Target, a DUF971 family protein from Planctomycetaceae: MTPTPQKIRALRGEGVFEIVWSPEECRRYPFKFLRCACPCAGCINEFTGEQILDPATIPETIHPAAVEFSGNYALKIQWSDGHATGLYSWELLHRLASAPEVLACPATT

Starting antibody Fv: VH: EVKLLESGPGLVQPSQTLSLTCTVSGFSLTSYGVSWVRQPPGKGLEWIAAIWGKGIPEYNSALKSRLSINRDTSKSQVFLKMNSLQTEDTAIYFCTRVDDEGYFEYWGPGTMVTVSS VL: DIQMTQSPPSLSASLGDKVTITCQASQDINDWLAWYQQKPGKAPRQLIRYASTLDLGTPSRFSGSGSGRDFSFSISNVASEDIASYYCLQILSGYTFGAGTKLEIK

Here is the predicted structure of the unmutated complex.
Amino acid sequence: MTPTPQKIRALRGEGVFEIVWSPEECRRYPFKFLRCACPCAGCINEFTGEQILDPATIPETIHPAAVEFSGNYALKIQWSDGHATGLYSWELLHRLASAPEVLACPATT
Amino acid sequence: EVKLLESGPGLVQPSQTLSLTCTVSGFSLTSYGVSWVRQPPGKGLEWIAAIWGKGIPEYNSALKSRLSINRDTSKSQVFLKMNSLQTEDTAIYFCTRVDDEGYFEYWGPGTMVTVSS
Amino acid sequence: DIQMTQSPPSLSASLGDKVTITCQASQDINDWLAWYQQKPGKAPRQLIRYASTLDLGTPSRFSGSGSGRDFSFSISNVASEDIASYYCLQILSGYTFGAGTKLEIK
Repeated sequence: MTPTPQKIRALRGEGVFEIVWSPEECRRYPFKFLRCACPCAGCINEFTGEQILDPATIPETIHPAAVEFSGNYALKIQWSDGHATGLYSWELLHRLASAPEVLACPATT
Repeated sequence: EVKLLESGPGLVQPSQTLSLTCTVSGFSLTSYGVSWVRQPPGKGLEWIAAIWGKGIPEYNSALKSRLSINRDTSKSQVFLKMNSLQTEDTAIYFCTRVDDEGYFEYWGPGTMVTVSS
Repeated sequence: DIQMTQSPPSLSASLGDKVTITCQASQDINDWLAWYQQKPGKAPRQLIRYASTLDLGTPSRFSGSGSGRDFSFSISNVASEDIASYYCLQILSGYTFGAGTKLEIK
């Protein structure tokens, strides 16, 4: 069962999306990592699952130009490079939390 | 003590380019973002642009084609340029420090810009 | 782009009243909303973040509520120092202020 995010925010100064999945699970997703993880057919081969997108072509300054909640199940992100097919389901985002680029949120006081 | 101070030309003519400077103290531009917000006389607030601690710019989509935001971190200065000025660009222009979460914490006193022929 | 519809545009209150200002977002913004106070001739001051969390130094008579698209801001026990304009701000996608509410004391 994929949890629903309790809180999502874009930390533009840090270049990350922060998602609180539970009181015990908070993850920070770098913008470039998410852009390169876009699941659309232009970025991933539908037959093999291999990444079509060359990460070297994505600038380190990539960031969301627009963000929208899509129903109760996803974020839709329009990226600063003009790529607007970024539909990130809660299932995908939670699965991506295992990637080494996705770090735990810093402790709060 | 966190401080921000706007400086600019005061009076400019239509079609010219506005150049504004925000001089900051009490924090590093590599640690916090700076944003520009304007307010036409007697009217509400409008966000213009921001530049984040990592140097990433973000622009109001309605104005983006006319805007450029840059900084010099060694001088603690942020620069806003706006091309093709029109009279409706007449406003008080504020700069503000932005925290990690995107909230506007500290504000400068603002500088008046009048666009008139 | 996200639009913010703020109402009322102005209101008049007696000292000690409770007043309420509303903002409606054109799309779900979760709790990514702040409230600002601007006294005449001054820069704005942030009062509330996350729709309902008071910033340090915000008097407890100020409150905010809401999530999604509908948000409220209230001042209980209105005082003379509360004469100001009040603005909501969405921060989910870019930044959009509401049109503002001017509070006067009669």

The site spans two stretches of the target: a strand and loop from K7 to E14, and a loop and strand from E60 to F69. Binder residues carry the prefix H: for the heavy chain or L: for the light chain, and target residues have no prefix. Numbering is sequential along each chain and follows no antibody scheme. All structures and binding effects described here are computed, not measured.

Each step mutates the parent sequence, meaning the best design up to that point.

## Step 1: L:S93W

In CDR-L3, L:S93 forms a hydrogen bond to the backbone of V67. The first mutation replaces this small polar residue with tryptophan.

For the L:S93W variant, binding to the target probably deteriorates, and the serine stays. The model finds no reliable arrangement of the complex. A bulky indole plausibly fits poorly so close to the target backbone.

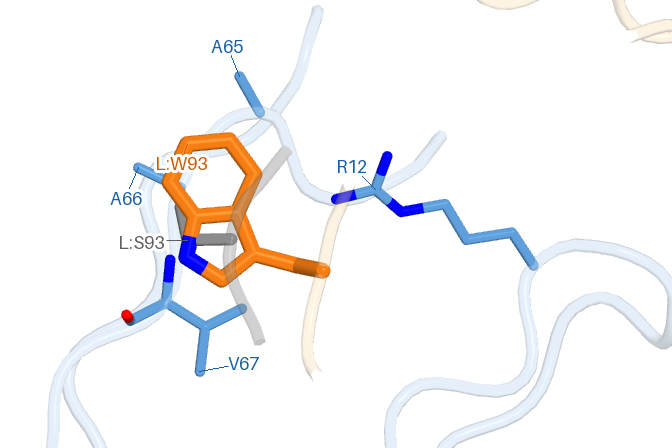
L:S93W near R12, A65, A66 and V67, with the old side chain in gray, the new one in orange and target residues in blue. The close-ups each come from a single predicted structure, whose polar contacts are dashed; the text follows the consensus of the predictions, so the two can differ.

## Step 2: H:E101W and L:D28R

H:E101, in CDR-H3, lies against R9 and L11 and forms a salt bridge with R9. It becomes tryptophan, while L:D28, which grazes F69 from CDR-L1, becomes arginine.

The prediction is that the pair reduces binding, so neither is kept. The variant's placement is too uncertain to assign contacts. Losing the salt bridge is a reasonable suspect, but the two effects cannot be separated.

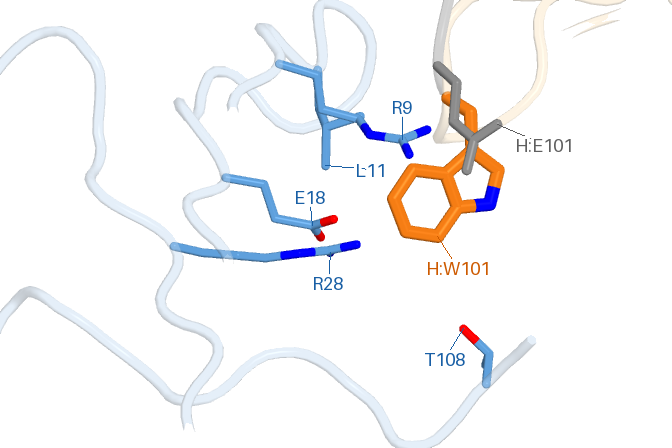
H:E101W with target residues R9, L11, E18 and R28.

## Step 3: H:E101Q and L:S93Y

Glutamine keeps the shape of H:E101 but removes the charge that pairs with R9. Tyrosine moves the hydroxyl of L:S93, the partner of V67, to the end of a ring.

This variant looks, in the model, like a worse binder than the parent sequence and is set aside. No dependable pose emerges. Either a lost charge pair or crowding near V67 could be responsible.

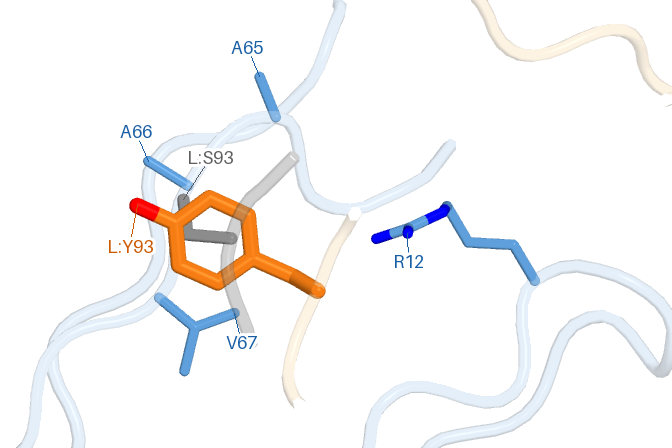
L:S93Y beside target residues R12, A65, A66 and V67.

## Step 4: L:N30R

L:N30, in CDR-L1, rests against the ring of F69. Arginine puts a longer, positively charged side chain there.

With L:N30R, binding is predicted to improve, and the variant becomes the parent sequence. The arginine also rests on F69, so the contacts alone do not explain the gain. Its long stem and flat guanidinium group may cover an aromatic ring better than a short amide does.

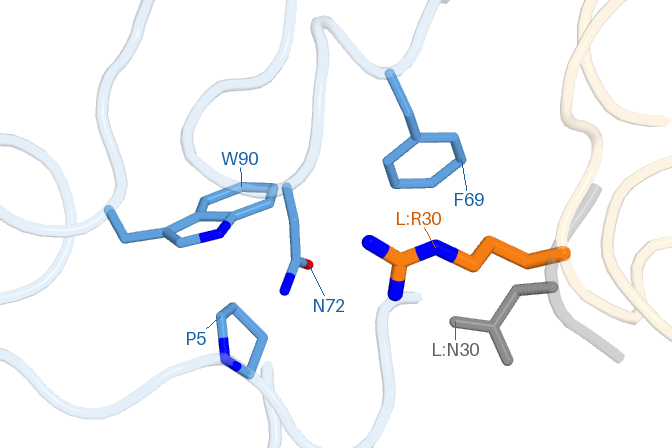
L:N30R with target residues P5, F69, N72 and W90.

## Step 5: L:D31R and L:Y50Q

L:D31, in CDR-L1, has no consistent target contact, whereas L:Y50, in CDR-L2, lies against R9. They become arginine and glutamine, respectively.

The computed effect is weaker binding, and the parent sequence stands. The complex cannot be placed with confidence. Removing a ring from beside R9 may cost packing, and adding a positive charge nearby may repel it, though neither idea is tested alone.

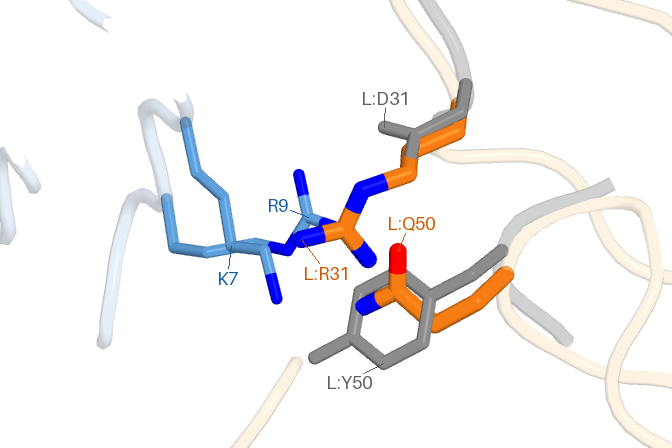
L:Y50Q and L:D31R near K7 and R9, with the variant laid onto the parent's pose.

## Step 6: L:L92F

In the parent sequence, L:L92 of CDR-L3 makes hydrophobic contact with V67 and F69. Phenylalanine is also hydrophobic, but larger and flatter.

The L:L92F variant is modelled as a far worse binder than the parent sequence and is dropped. It has no well-defined pose. A likely reading is that this patch selects for shape as well as hydrophobicity, with room for a branched leucine but not a rigid ring.

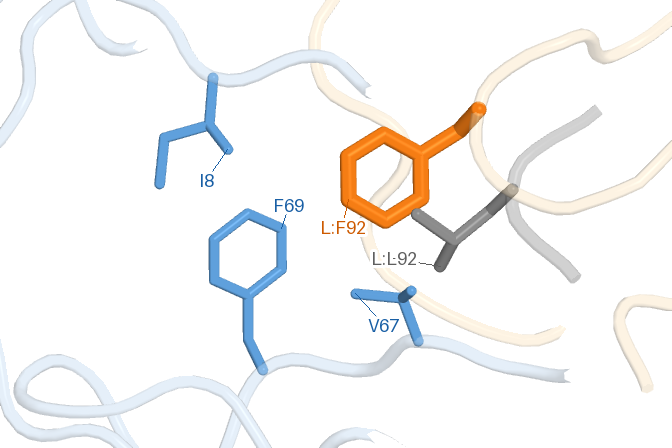
L:L92F among target residues I8, V67 and F69.

## Step 7: L:S93G

L:S93 now touches A66 as well as bonding to the V67 backbone. Glycine removes its side chain altogether.

For L:S93G, predicted binding deteriorates sharply, so the serine remains. No trustworthy complex results. Excess bulk cannot be the cause here, which points to the loss of serine's own contacts, perhaps together with a more flexible loop.

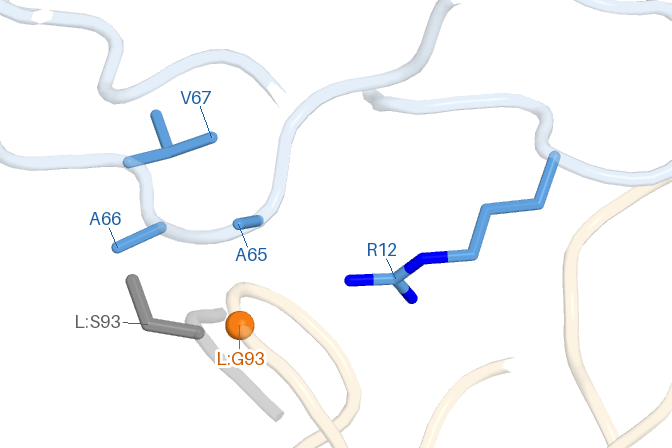
L:S93G next to target residues R12, A65, A66 and V67.

## Step 8: L:S93E

The same serine, with its contacts to A66 and V67, is changed to glutamate, which is longer and negatively charged.

The prediction is a large reduction in binding, and the mutation is discarded. Again the pose is unresolved. A carboxylate cannot donate a hydrogen bond as a hydroxyl can, and it is costly to bury. Taken together, the substitutions here suggest a need for a short hydrogen-bonding side chain.

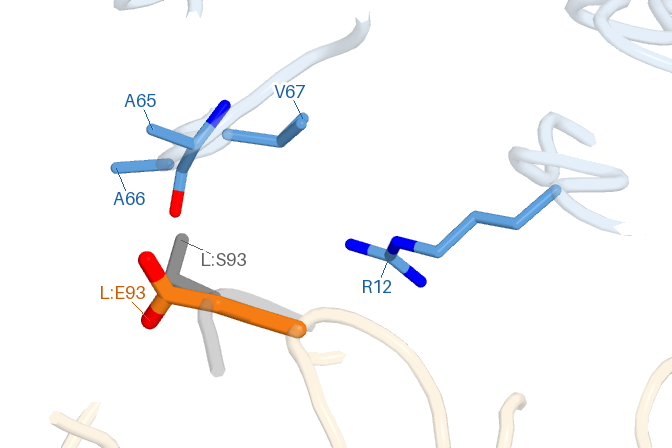
L:S93E with target residues R12, A65, A66 and V67.

## Step 9: H:E58K and L:G94E

H:E58, in CDR-H2, forms a salt bridge with R12, which L:G94 of CDR-L3 only brushes. The mutations reverse the first residue's charge and place an acid at the second.

The variant is expected to bind less well than the parent sequence and is not kept. Its contacts cannot be read reliably. Lysine may repel R12, and the new glutamate may be badly placed to compensate or may itself strain the loop.

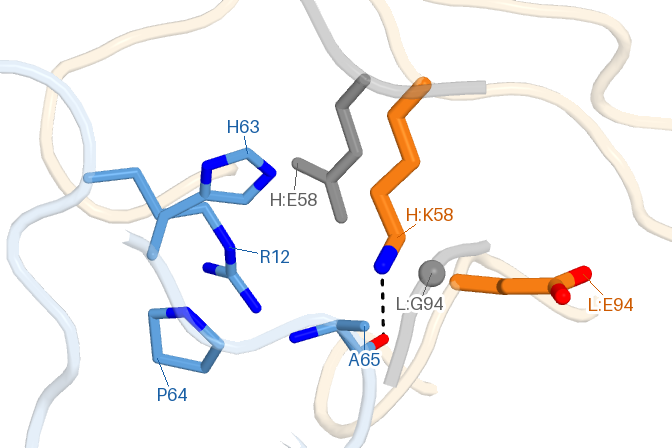
H:E58K and L:G94E near target residues R12, H63, P64 and A65.

## Step 10: H:E101K

In the current parent, H:E101 lies against L11, without the R9 salt bridge seen at the start. Lysine reverses its charge.

For H:E101K, modelled binding deteriorates, and the glutamate is retained. The lysine still reaches L11 but sits close to the target's positive R28, and H:K54 loses its packing against E14. Charge repulsion is a plausible cause. A preference for an acid here would also fit steps 2 and 3.

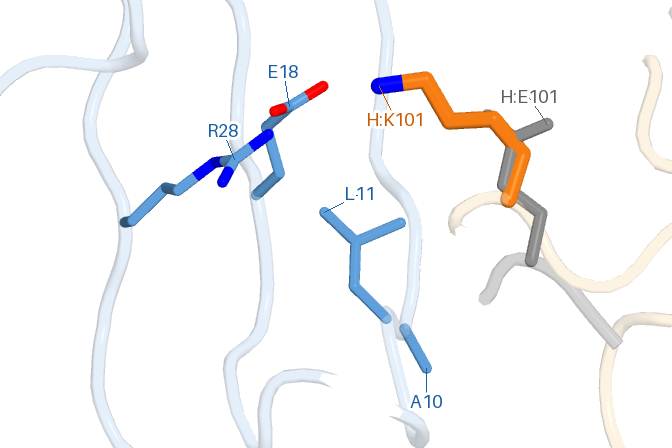
H:E101K with target residues A10, L11, E18 and R28.

## Step 11: L:W32Y

L:W32, in CDR-L1, covers I8, R9 and A10 and forms a hydrogen bond to the I8 backbone. Tyrosine offers a smaller ring that also carries a donor.

The change is predicted to do essentially nothing to binding, and the parent sequence is unchanged. Tyrosine keeps the bond to I8 but packs only against R9. The broad indole surface therefore seems dispensable.

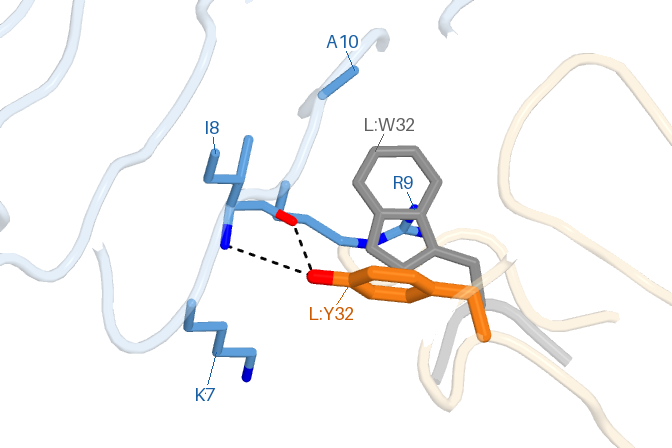
L:W32Y along target residues K7, I8, R9 and A10.

## Step 12: H:D100G and L:W32Q

H:D100, in CDR-H3, holds its negative charge near that of E14 and is changed to glycine. At the same time, L:W32, which lies across I8 to A10, becomes glutamine.

This variant looks like a far better binder than the parent sequence in the prediction, and both mutations are carried forward. H:G100 makes backbone-to-backbone hydrogen bonds with G13 and E14. L:Q32 touches R9 and A10 and bonds to the A10 backbone.

The wider interface shifts too. L:Y95 and the backbone of L:G94 gain hydrogen bonds to R12, and L:D28 settles against F69. Meanwhile H:K54 lets go of E14, and L:S93 loses its bond to V67. Relief of repulsion and a slimmer residue against the strand could each contribute, but neither mutation is isolated.

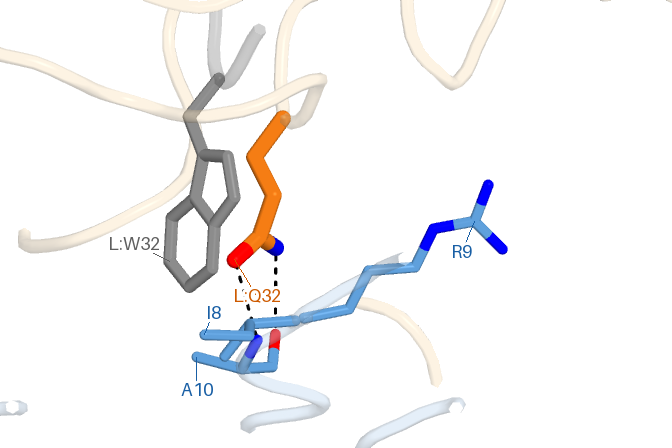
L:W32Q beside target residues I8, R9 and A10.

## Step 13: H:W52Y

H:W52, in CDR-H2, lies against R12 and G13. The mutation exchanges its indole for the smaller ring of tyrosine.

For H:W52Y, predicted binding stays about the same, so tryptophan is kept. Tyrosine holds the R12 contact and gives up G13, while L:S93 gains a hydrogen bond to the A65 backbone. Either ring appears adequate against the arginine.

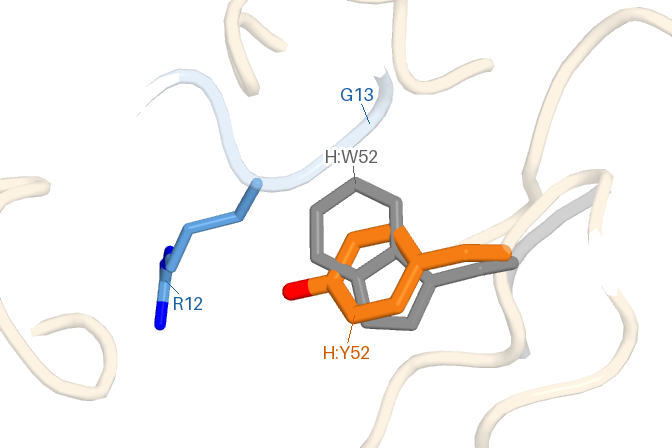
H:W52Y with target residues R12 and G13.

## Step 14: H:E58Y and L:Y50F

H:E58, which pairs with R12 and now also touches H63, becomes tyrosine. L:Y50, lying against R9, loses its hydroxyl to become phenylalanine.

The computed result is much weaker binding, and both mutations are rejected. The model does not settle on a pose. As in step 9, loss of the R12 salt bridge is a likely factor, although the missing hydroxyl may matter as well.

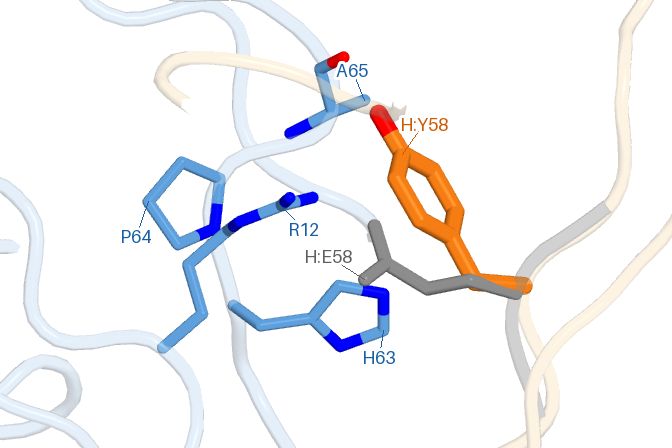
H:E58Y near R12, H63, P64 and A65, with the variant laid onto the parent's pose.

## Step 15: H:G100D and L:Y95L

H:G100, whose backbone bonds to G13 and E14, returns to aspartate. L:Y95 of CDR-L3, which touches R12 and forms a hydrogen bond with it, becomes leucine.

The variant is predicted to be a better binder than the parent sequence and replaces it. H:D100 packs against L11 and G13 and makes backbone-to-backbone bonds with R12 and G13, although its charge is again near E14. L:L95 makes only glancing contact with R12.

Elsewhere, H:E101 regains its packing and salt bridge with R9, and H:K54 returns to E14. L:D28 leaves F69, L:D31 loses a salt bridge it had formed with R9, and L:Q32 stops packing against R9. The smaller leucine may let CDR-H3 seat more favorably, but the gain belongs to the pair. Evidently an acid near E14 is tolerable, which cautions against crediting step 12 to charge relief alone.

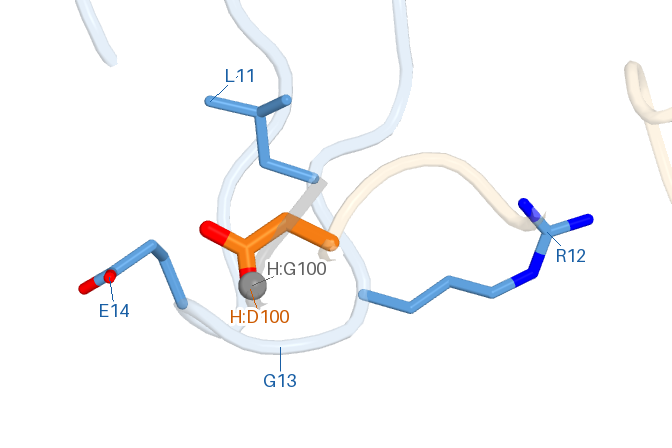
H:G100D with target residues L11, R12, G13 and E14.

## The design and its interface

The best design overall: VH: EVKLLESGPGLVQPSQTLSLTCTVSGFSLTSYGVSWVRQPPGKGLEWIAAIWGKGIPEYNSALKSRLSINRDTSKSQVFLKMNSLQTEDTAIYFCTRVDDEGYFEYWGPGTMVTVSS VL: DIQMTQSPPSLSASLGDKVTITCQASQDIRDQLAWYQQKPGKAPRQLIRYASTLDLGTPSRFSGSGSGRDFSFSISNVASEDIASYYCLQILSGLTFGAGTKLEIK

It differs from the start by L:N30R, L:W32Q and L:Y95L. It is predicted to bind far better, and its interface is modelled with confidence.

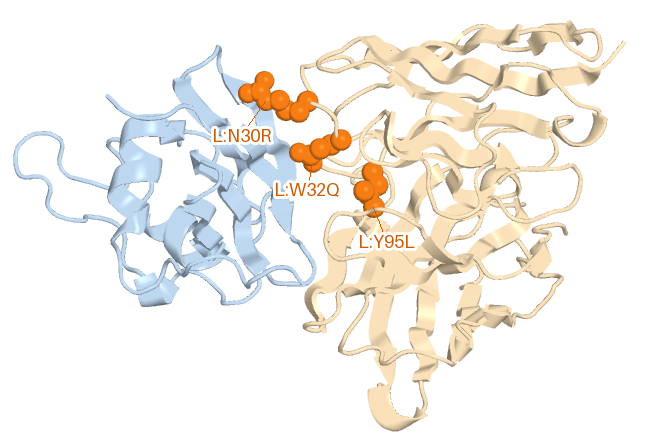
The whole final complex, with the target in pale blue, the binder in pale orange and the side chains that differ from the start as orange spheres.

The predictions favor a binder built around two target arginines. R12 takes an acid at H:58, an aromatic ring at H:52, and hydrogen bonds from the backbones of CDR-L3 and CDR-H3. R9 takes an acid at H:101 and a hydrogen bond from L:Y50. Beside it, L:32 appears to need a side chain that can bond to the target backbone, and glutamine serves without a ring.

Along the other strand, the predictions favor arginine at L:30 against F69, leucine at L:92 against V67 and F69, and serine at L:93 next to the V67 backbone. They argue against enlarging L:92 to phenylalanine, making L:93 bulky, acidic or glycine, and reversing the charge at H:101. Replacing H:E58 or L:Y50 also looks unfavorable, though that evidence comes only from paired mutations.